# Minibinder substitutions against a Flavobacteriia phosphatase-domain protein

The target was a serine/threonine specific protein phosphatases domain-containing protein from Flavobacteriia.

Target sequence: MFAVNLLVVADVHGCSRTLKALVRARWNPHDEFLIFVGDLVNKGPKSARVVEYVRELQTEYPYSVFVVRGNHEQMMVDAHDNPVLPEPAFFARFKKDLLKRGISLKKTIEWMHQLPLKWENKYVMVTHAGIALHARDPFIAANLRSVLHNRSALKNVGKLQIFGHVIQMPEIPRFYPAANAWCIDTGCWRGGGLHALRLTRTGEVLEFLREPTHITDL

Starting binder: SLEQVLKDAEENDNFYQNSDAAEDAFYDEVDEAEGDEKKEKELYQKFLEVMAKLGEMEKARKKAAQ

Predicted structure:
């Protein structure tokens, strides 16, 4: 019997050392899908390194590593496709860091733009921000009530939801019973640690994982 | 508010904290707009302008520290 667990990783926000430590120690690539809730970039110091590492994982494990788009990936796409002057600092910094590492900006933006707004199976849905209770069009990227942006009440969608986006206080994952949803964002970039949630493919929670934020990611 | 974030940034030199505060303020103002699409579009533009201004303040601090 082929059984594939899910390891769902919270908002990374440029915390490349913390992410590498978590994945190298805790992800079982032969038994588990690795699923990111998005927001790989900004707020923390090493966004280009995080993107590079995650894309390397997708290349090495092309059927086991999934990335859901966060609002910060969408911000990069928007800044590139609809530039404003003066240029937002988050985009200027990202471009400089990609150039320093010899990474194509155009290909990186295309990759971010192609990221799906959800990952799901029959039992579990992963989105960046969850499905808003009253959203008409939750999968329209420009909608500020979409799964990229939602900060309001969540809809029960008939399966378990896992999301990030909103830093939990205290810095532990939080269950929202009315929506059957877990928020796993604990603000890695500000020292709250990087959380991941391990589940069976049918949505049974097996383990809460926390990697303490590495000092070089602060 | 987004305007208050800029005022606070004059006395707080942590760019990442100021950027997070701007994002929080942006979403708070979006909630207050109660679905008004014109206001939401204006708020997103204002948010990007605040992010640009925070970046200029950070550059100025680094130049002054040299």
């Amino acid at each position: 019997m082929f059984a594939v667990n899910l390891l769902v990783v919270a908002d990374v926000h440029g915390c490349s050392r913390t992410l590498k430590a978590l994945v190298r120690a805790r992800w079982n690539p032969h038994d588990e899908f690795l699923i990111f809730v998005g927001d790989l970039v900004n707020k923390g110091p090493k966004s280009a390194r995080v993107v590079e590492y995650v894309r390397e994982l997708q290349t090495e494990y092309p059927y086991s590593v999934f990335v859901v788009r966060g609002n910060h990936e969408q911000m990069m796409v928007d800044a590139h496709d609809n530039p404003v002057l003066p240029e937002p600092a988050f985009f200027a910094r990202f471009k400089k860091d990609l150039l320093k590492r010899g990474i194509s900006l155009k290909k990186t933006i295309e990759w971010m733009h192609q990221l799906p707004l959800k990952w799901e199976n029959k039992y579990v849905m992963v989105t960046h921000a969850g499905i808003a209770l009253h959203a008409r069009d939750p999968f329209i990227a420009a909608n500020l009530r979409s799964v990229l942006h939602n900060r309001s009440a969540l809809k029960n969608v008939g399966k378990l939801q896992i999301f990030g986006h909103v830093i939990q206080m205290p810095e532990i994952p939080r269950f929202y019973p009315a929506a059957n949803a877990w928020c796993i964002d604990t603000g890695c970039w500000r020292g709250g640690g990087l959380h991941a949630l391990r589940l069976t493919r049918t949505g049974e929670v097996l383990e809460f994982l926390r990697e303490p934020t590495h000092i070089t990611d602060l | 508010s987004l305007e208050q974030v800029l005022k606070d940034a004059e006395e707080n030199d942590n760019f990442y904290q100021n950027s997070d505060a701007a994002e929080d303020a942006f979403y708070d103002e979006v909630d207050e707009a109660e679905g008004d699409e014109k206001k939401e579009k204006e708020l997103y533009q204002k948010f990007l302008e605040v992010m640009a201004k925070l970046g200029e303040m950070e550059k100025a601090r680094k130049k002054a520290a040299q």

All structures and outcomes here were computed, and none came from a binding measurement.

## Trial 1

Changing the binder's glutamate 23 to arginine and glutamine 45 to serine gave a design that ranked far worse than the starting sequence. It could not be placed reliably on the target and was dropped. Glu23, in helix 2, had formed a salt bridge with target Lys43 and hydrogen bonds with target Asn71 and His72, whereas Gln45, in helix 3, only grazed target Val84. Putting a positive charge beside the lysine was the likelier cause.

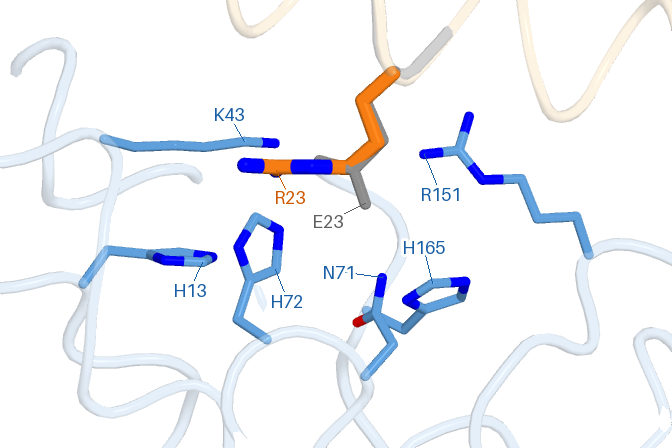
Glutamate 23 to arginine, overlaid on the parent's pose near target Lys43, Asn71 and His72, with the old side chain gray, the new one orange and target residues blue. Dashes in these pictures mark polar contacts in a single prediction; only those that persist from model to model count as bonds in the text.

## Trial 2

Valine 30 to leucine with glutamate 40 to aspartate was predicted to strengthen binding, and this became the parent sequence. Both original residues, in helices 2 and 3 respectively, had rested against target Leu144. The longer Leu30 kept that contact and also reached target Arg145, adding a backbone hydrogen bond, while Asp40 formed a salt bridge with the same arginine. Engaging Arg145 plausibly outweighed the loss of a salt bridge between binder Asp20 and target Arg190.

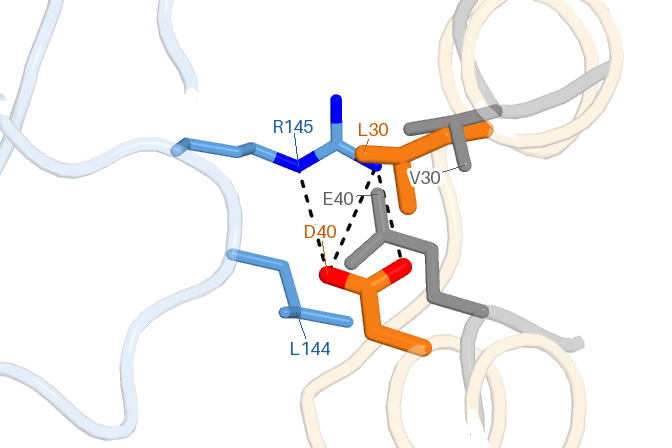
Valine 30 to leucine and glutamate 40 to aspartate, with target Leu144 and Arg145.

## Trial 3

With tyrosine 27 to arginine and tyrosine 44 to arginine, the design ranked far lower than the parent sequence and had no dependable binding mode. Binder Tyr27, in helix 2, had hydrogen-bonded to target Asn71 and His149 and lain against Arg151 and His165. Binder Tyr44, in helix 3, had hydrogen-bonded to target Asp78 and touched Leu144. Losing either ring could have mattered, and Arg27 may also have been repelled by target Arg151.

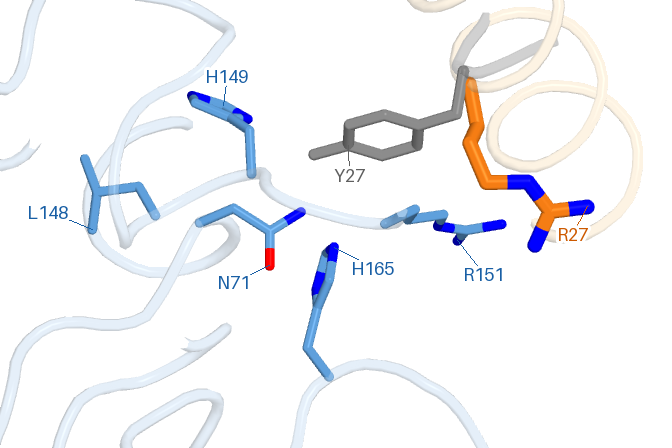
Tyrosine 27 to arginine, overlaid on the parent's pose among target Asn71, His149, Arg151 and His165.

## Trial 4

Predicted binding was greatly reduced by glutamate 34 to methionine together with alanine 52 to leucine. Binder position 34, in a loop, skimmed target Arg145 before and after. Leu52, in helix 3, still met target Pro86, but binder Met51 lost its contact with target Phe90, and Phe15 with target Ala89. The bulkier leucine may have pushed the binder away from this patch.

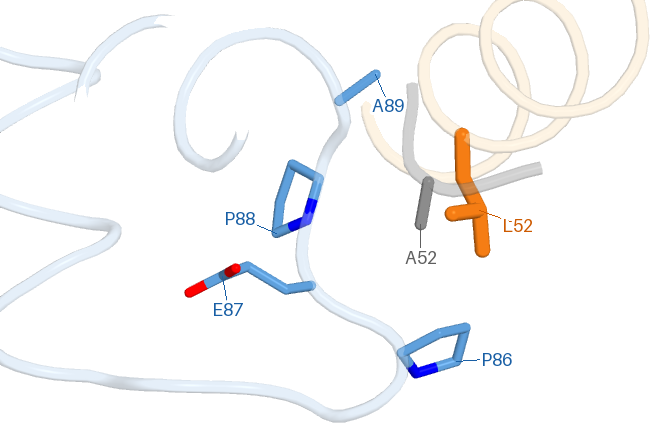
Alanine 52 to leucine, beside target Pro86, Glu87, Pro88 and Ala89.

## Trial 5

Aspartate 20 to phenylalanine and aspartate 40 to isoleucine together ranked far worse, leaving the binder's position uncertain. Asp20, in helix 2, had paired with target Lys43 and leaned on target Trp189, while Asp40 had paired with target Arg145. Neither hydrophobic replacement could form a salt bridge, and the phenyl ring may have been too large, but these effects could not be separated.

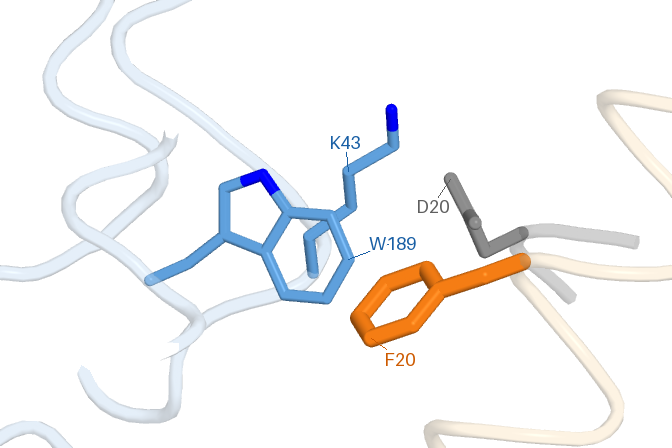
Aspartate 20 to phenylalanine, with target Lys43 and Trp189.

## Trial 6

The combination of tyrosine 27 to aspartate and glycine 35 to tryptophan was predicted to weaken binding greatly. No trustworthy complex emerged. Although its charge might have suited target Arg151, aspartate was probably too short to replace tyrosine's contacts with target Asn71, His149 and His165. The binder's Gly35 had only brushed target Arg145, but tryptophan could also have strained the loop it sat in.

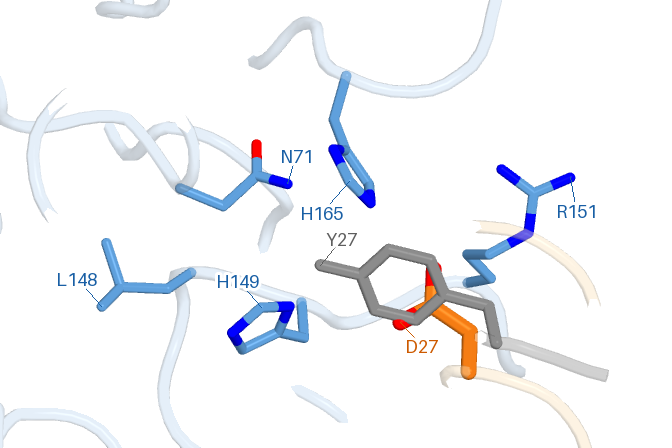
Tyrosine 27 to aspartate, with target Asn71, His149, Arg151 and His165.

## Trial 7

Serine 19 to glutamate plus glutamate 34 to glycine ranked higher, and both substitutions entered the parent sequence. Ser19, in helix 2, had made no lasting contact, whereas the longer, negatively charged Glu19 formed a salt bridge with target Arg93. Position 34 stayed marginal to target Arg145, and binder Asp40 gained contact with target Leu144. The salt bridge was the most direct explanation, though a more flexible loop may have helped.

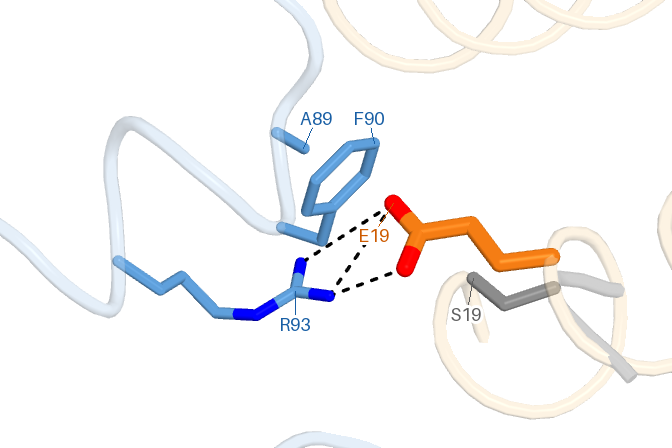
Serine 19 to glutamate, with target Ala89, Phe90 and Arg93.

## Trial 8

A variant carrying tyrosine 27 to asparagine and aspartate 40 to tyrosine ranked far lower. Its placement on the target was unreliable. Asparagine could form hydrogen bonds but lacked the reach and flat surface that Tyr27 had offered target Asn71, His149 and His165. Tyr40 also removed the charge that had paired with target Arg145, so either substitution could have been responsible.

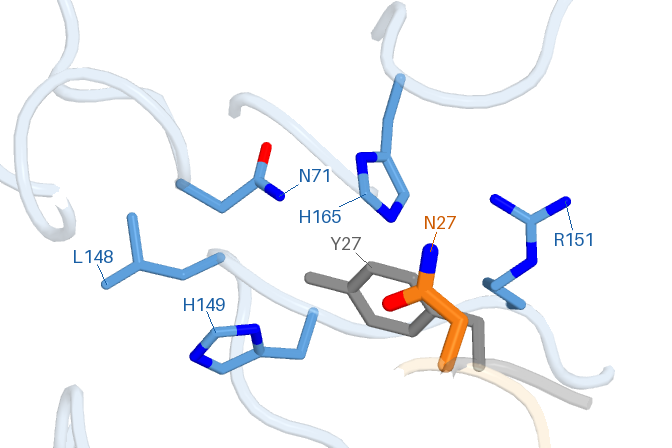
Tyrosine 27 to asparagine, with target Asn71, His149, Arg151 and His165.

## Trial 9

Tyrosine 27 to glutamine, paired with alanine 33 to glutamine, sharply reduced predicted binding. Gln27 touched only target Arg151, giving up the contacts with Asn71, His149 and His165, and that arginine switched its salt bridge from binder Asp24 to Asp28. Position 33, in the binder's loop, remained at the fringe of target Arg145. This suggested that a polar side chain alone could not stand in for tyrosine.

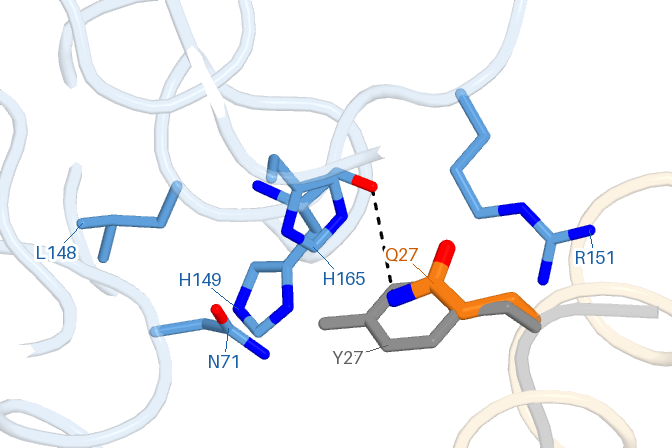
Tyrosine 27 to glutamine, with target Asn71, His149, Arg151 and His165.

## Trial 10

Predicted binding improved with aspartate 20 to valine and alanine 52 to glycine, and the pair was carried into the parent sequence. Val20 gave up the salt bridge to target Lys43 but still lay against target Trp189, a reasonable partner for a small hydrophobic group. Gly52 only skimmed target residues Pro86 to Pro88, while binder Met51 gained contact with Pro88. Removing a methyl group may have let helix 3 settle closer, consistent with the leucine result in trial 4, though neither substitution was tested alone.

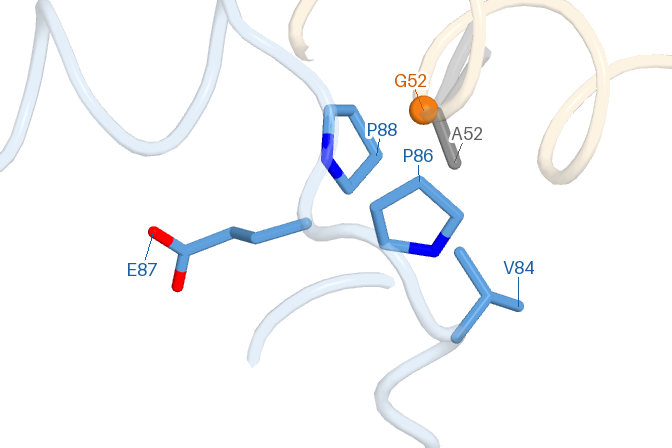
Alanine 52 to glycine, with target Val84, Pro86, Glu87 and Pro88.

## Trial 11

Introducing glutamate 19 to alanine and glutamate 56 to glutamine made the design rank far worse than the parent sequence. Ala19 touched target Phe90 but lost the salt bridge to target Arg93. Position 56, in helix 3, rested on target Pro86 either way. Together with trial 7, this pointed to the value of a negative charge at position 19.

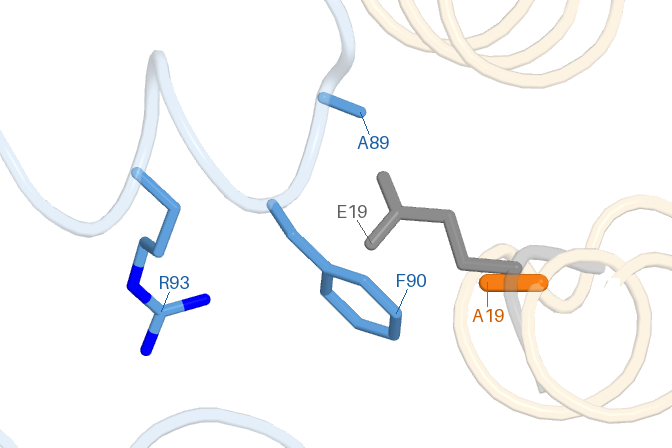
Glutamate 19 to alanine, with target Ala89, Phe90 and Arg93.

## Trial 12

Tyrosine 27 to arginine, this time with glutamate 58 to glutamine, was predicted to weaken binding severely. The binder's position could not be resolved with confidence. As in trial 3, a positive charge replaced the ring beside target Arg151, which probably contributed. Neutralizing Glu58, in helix 3, also removed its salt bridge with target Arg93.

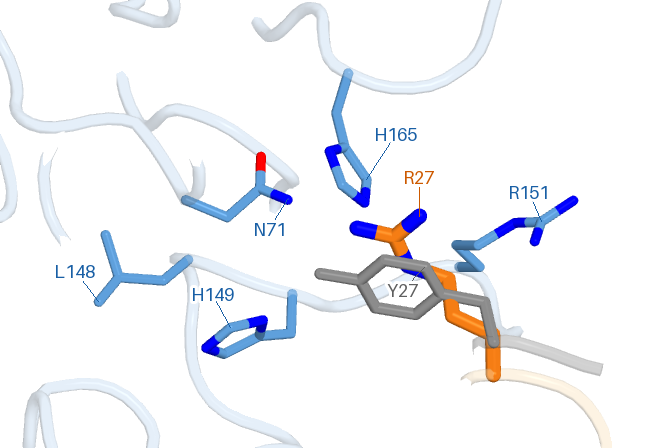
Tyrosine 27 to arginine, overlaid on the parent's pose with target Asn71, His149, Arg151 and His165.

## Trial 13

The design with leucine 30 to histidine and alanine 33 to serine ranked lower. His30 still met target Leu144 but lost leucine's packing and backbone hydrogen bond with target Arg145. Ser33 made no persistent contact, and binder Asp40 lost its salt bridge to that arginine. The more polar, rigid histidine apparently fitted here less well, undoing the contacts gained in trial 2.

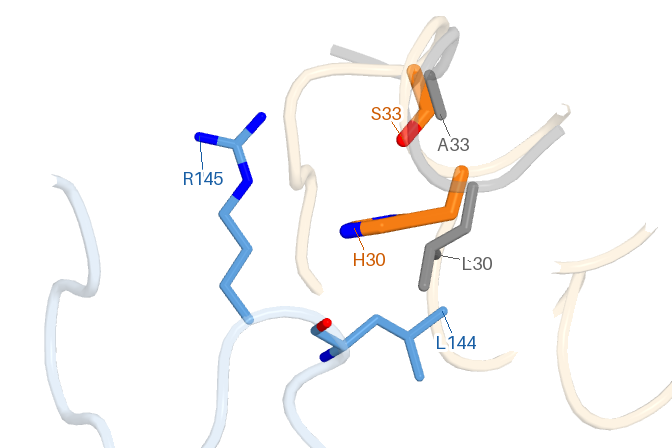
Leucine 30 to histidine and alanine 33 to serine, with target Leu144 and Arg145.

## Trial 14

Tyrosine 27 to leucine and aspartate 40 to serine ranked far worse as a pair. Leu27 stayed against target Arg151 and His165 but could not hydrogen-bond to Asn71 or His149. Ser40 kept contact with target Leu144 without the salt bridge to Arg145, from which binder Leu30 also withdrew. Packing alone seemed insufficient at one or both positions.

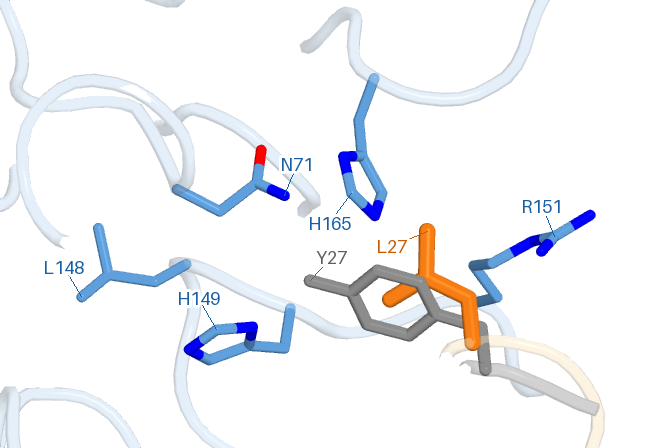
Tyrosine 27 to leucine, with target Asn71, His149, Arg151 and His165.

## Trial 15

After alanine 33 to threonine and glutamine 45 to glutamate, predicted binding was essentially unchanged, so the parent sequence was kept. Thr33 gained a hydrogen bond to target Arg145, while Glu45 lost a faint contact with target Val84. The contacts did not explain why the new bond brought no gain.

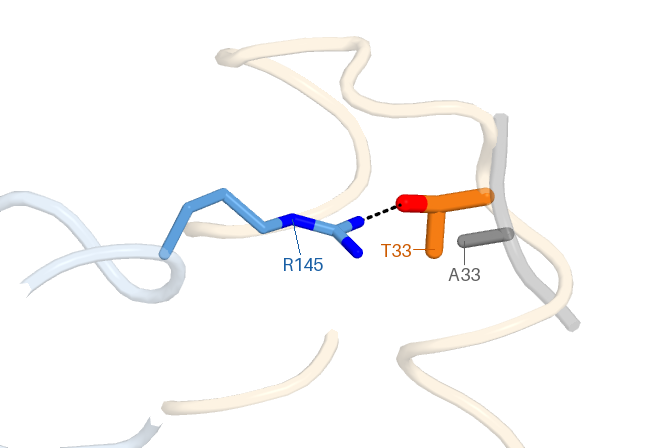
Alanine 33 to threonine, with target Arg145.

## Final design

The best design came from trial 10 and carried Glu19, Val20, Leu30, Gly34, Asp40 and Gly52. It ranked far higher than the starting binder, and its interface was predicted with confidence.

Final sequence: SLEQVLKDAEENDNFYQNEVAAEDAFYDELDEAGGDEKKDKELYQKFLEVMGKLGEMEKARKKAAQ

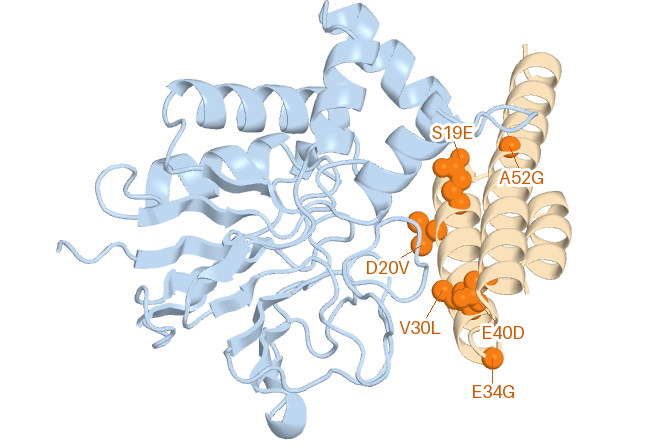
The whole final complex, with the target pale blue, the binder pale orange and side chains that differ from the start as orange spheres.

## What the predictions favored

Substitutions were always paired, so preferences at single positions were inferences. The most consistent was for tyrosine at binder position 27, which combined ring packing with hydrogen bonds to target Asn71 and His149. Every variant with a charged, amide or aliphatic replacement ranked far lower.

The predictions also favored acidic residues facing the target's positive charges: Glu23 at Lys43, Asp40 at Arg145, and Glu19 and Glu58 at Arg93. Binder Asp24 paired with target Arg151 but was never varied. Asp20 was dispensable, with valine serving against target Trp189.

Nonpolar contact came from binder Phe26, Leu30 and Tyr44 around target Leu144, Tyr16 on target Trp189, Phe47 on target Met75, and Leu48 and Met51 on target Phe90. Beside the target's Pro86 loop, the predictions favored a minimal residue at position 52. They argued against bulk there, histidine at 30, arginine at 23, and any loss of Tyr27 or of the charges at 19 and 40.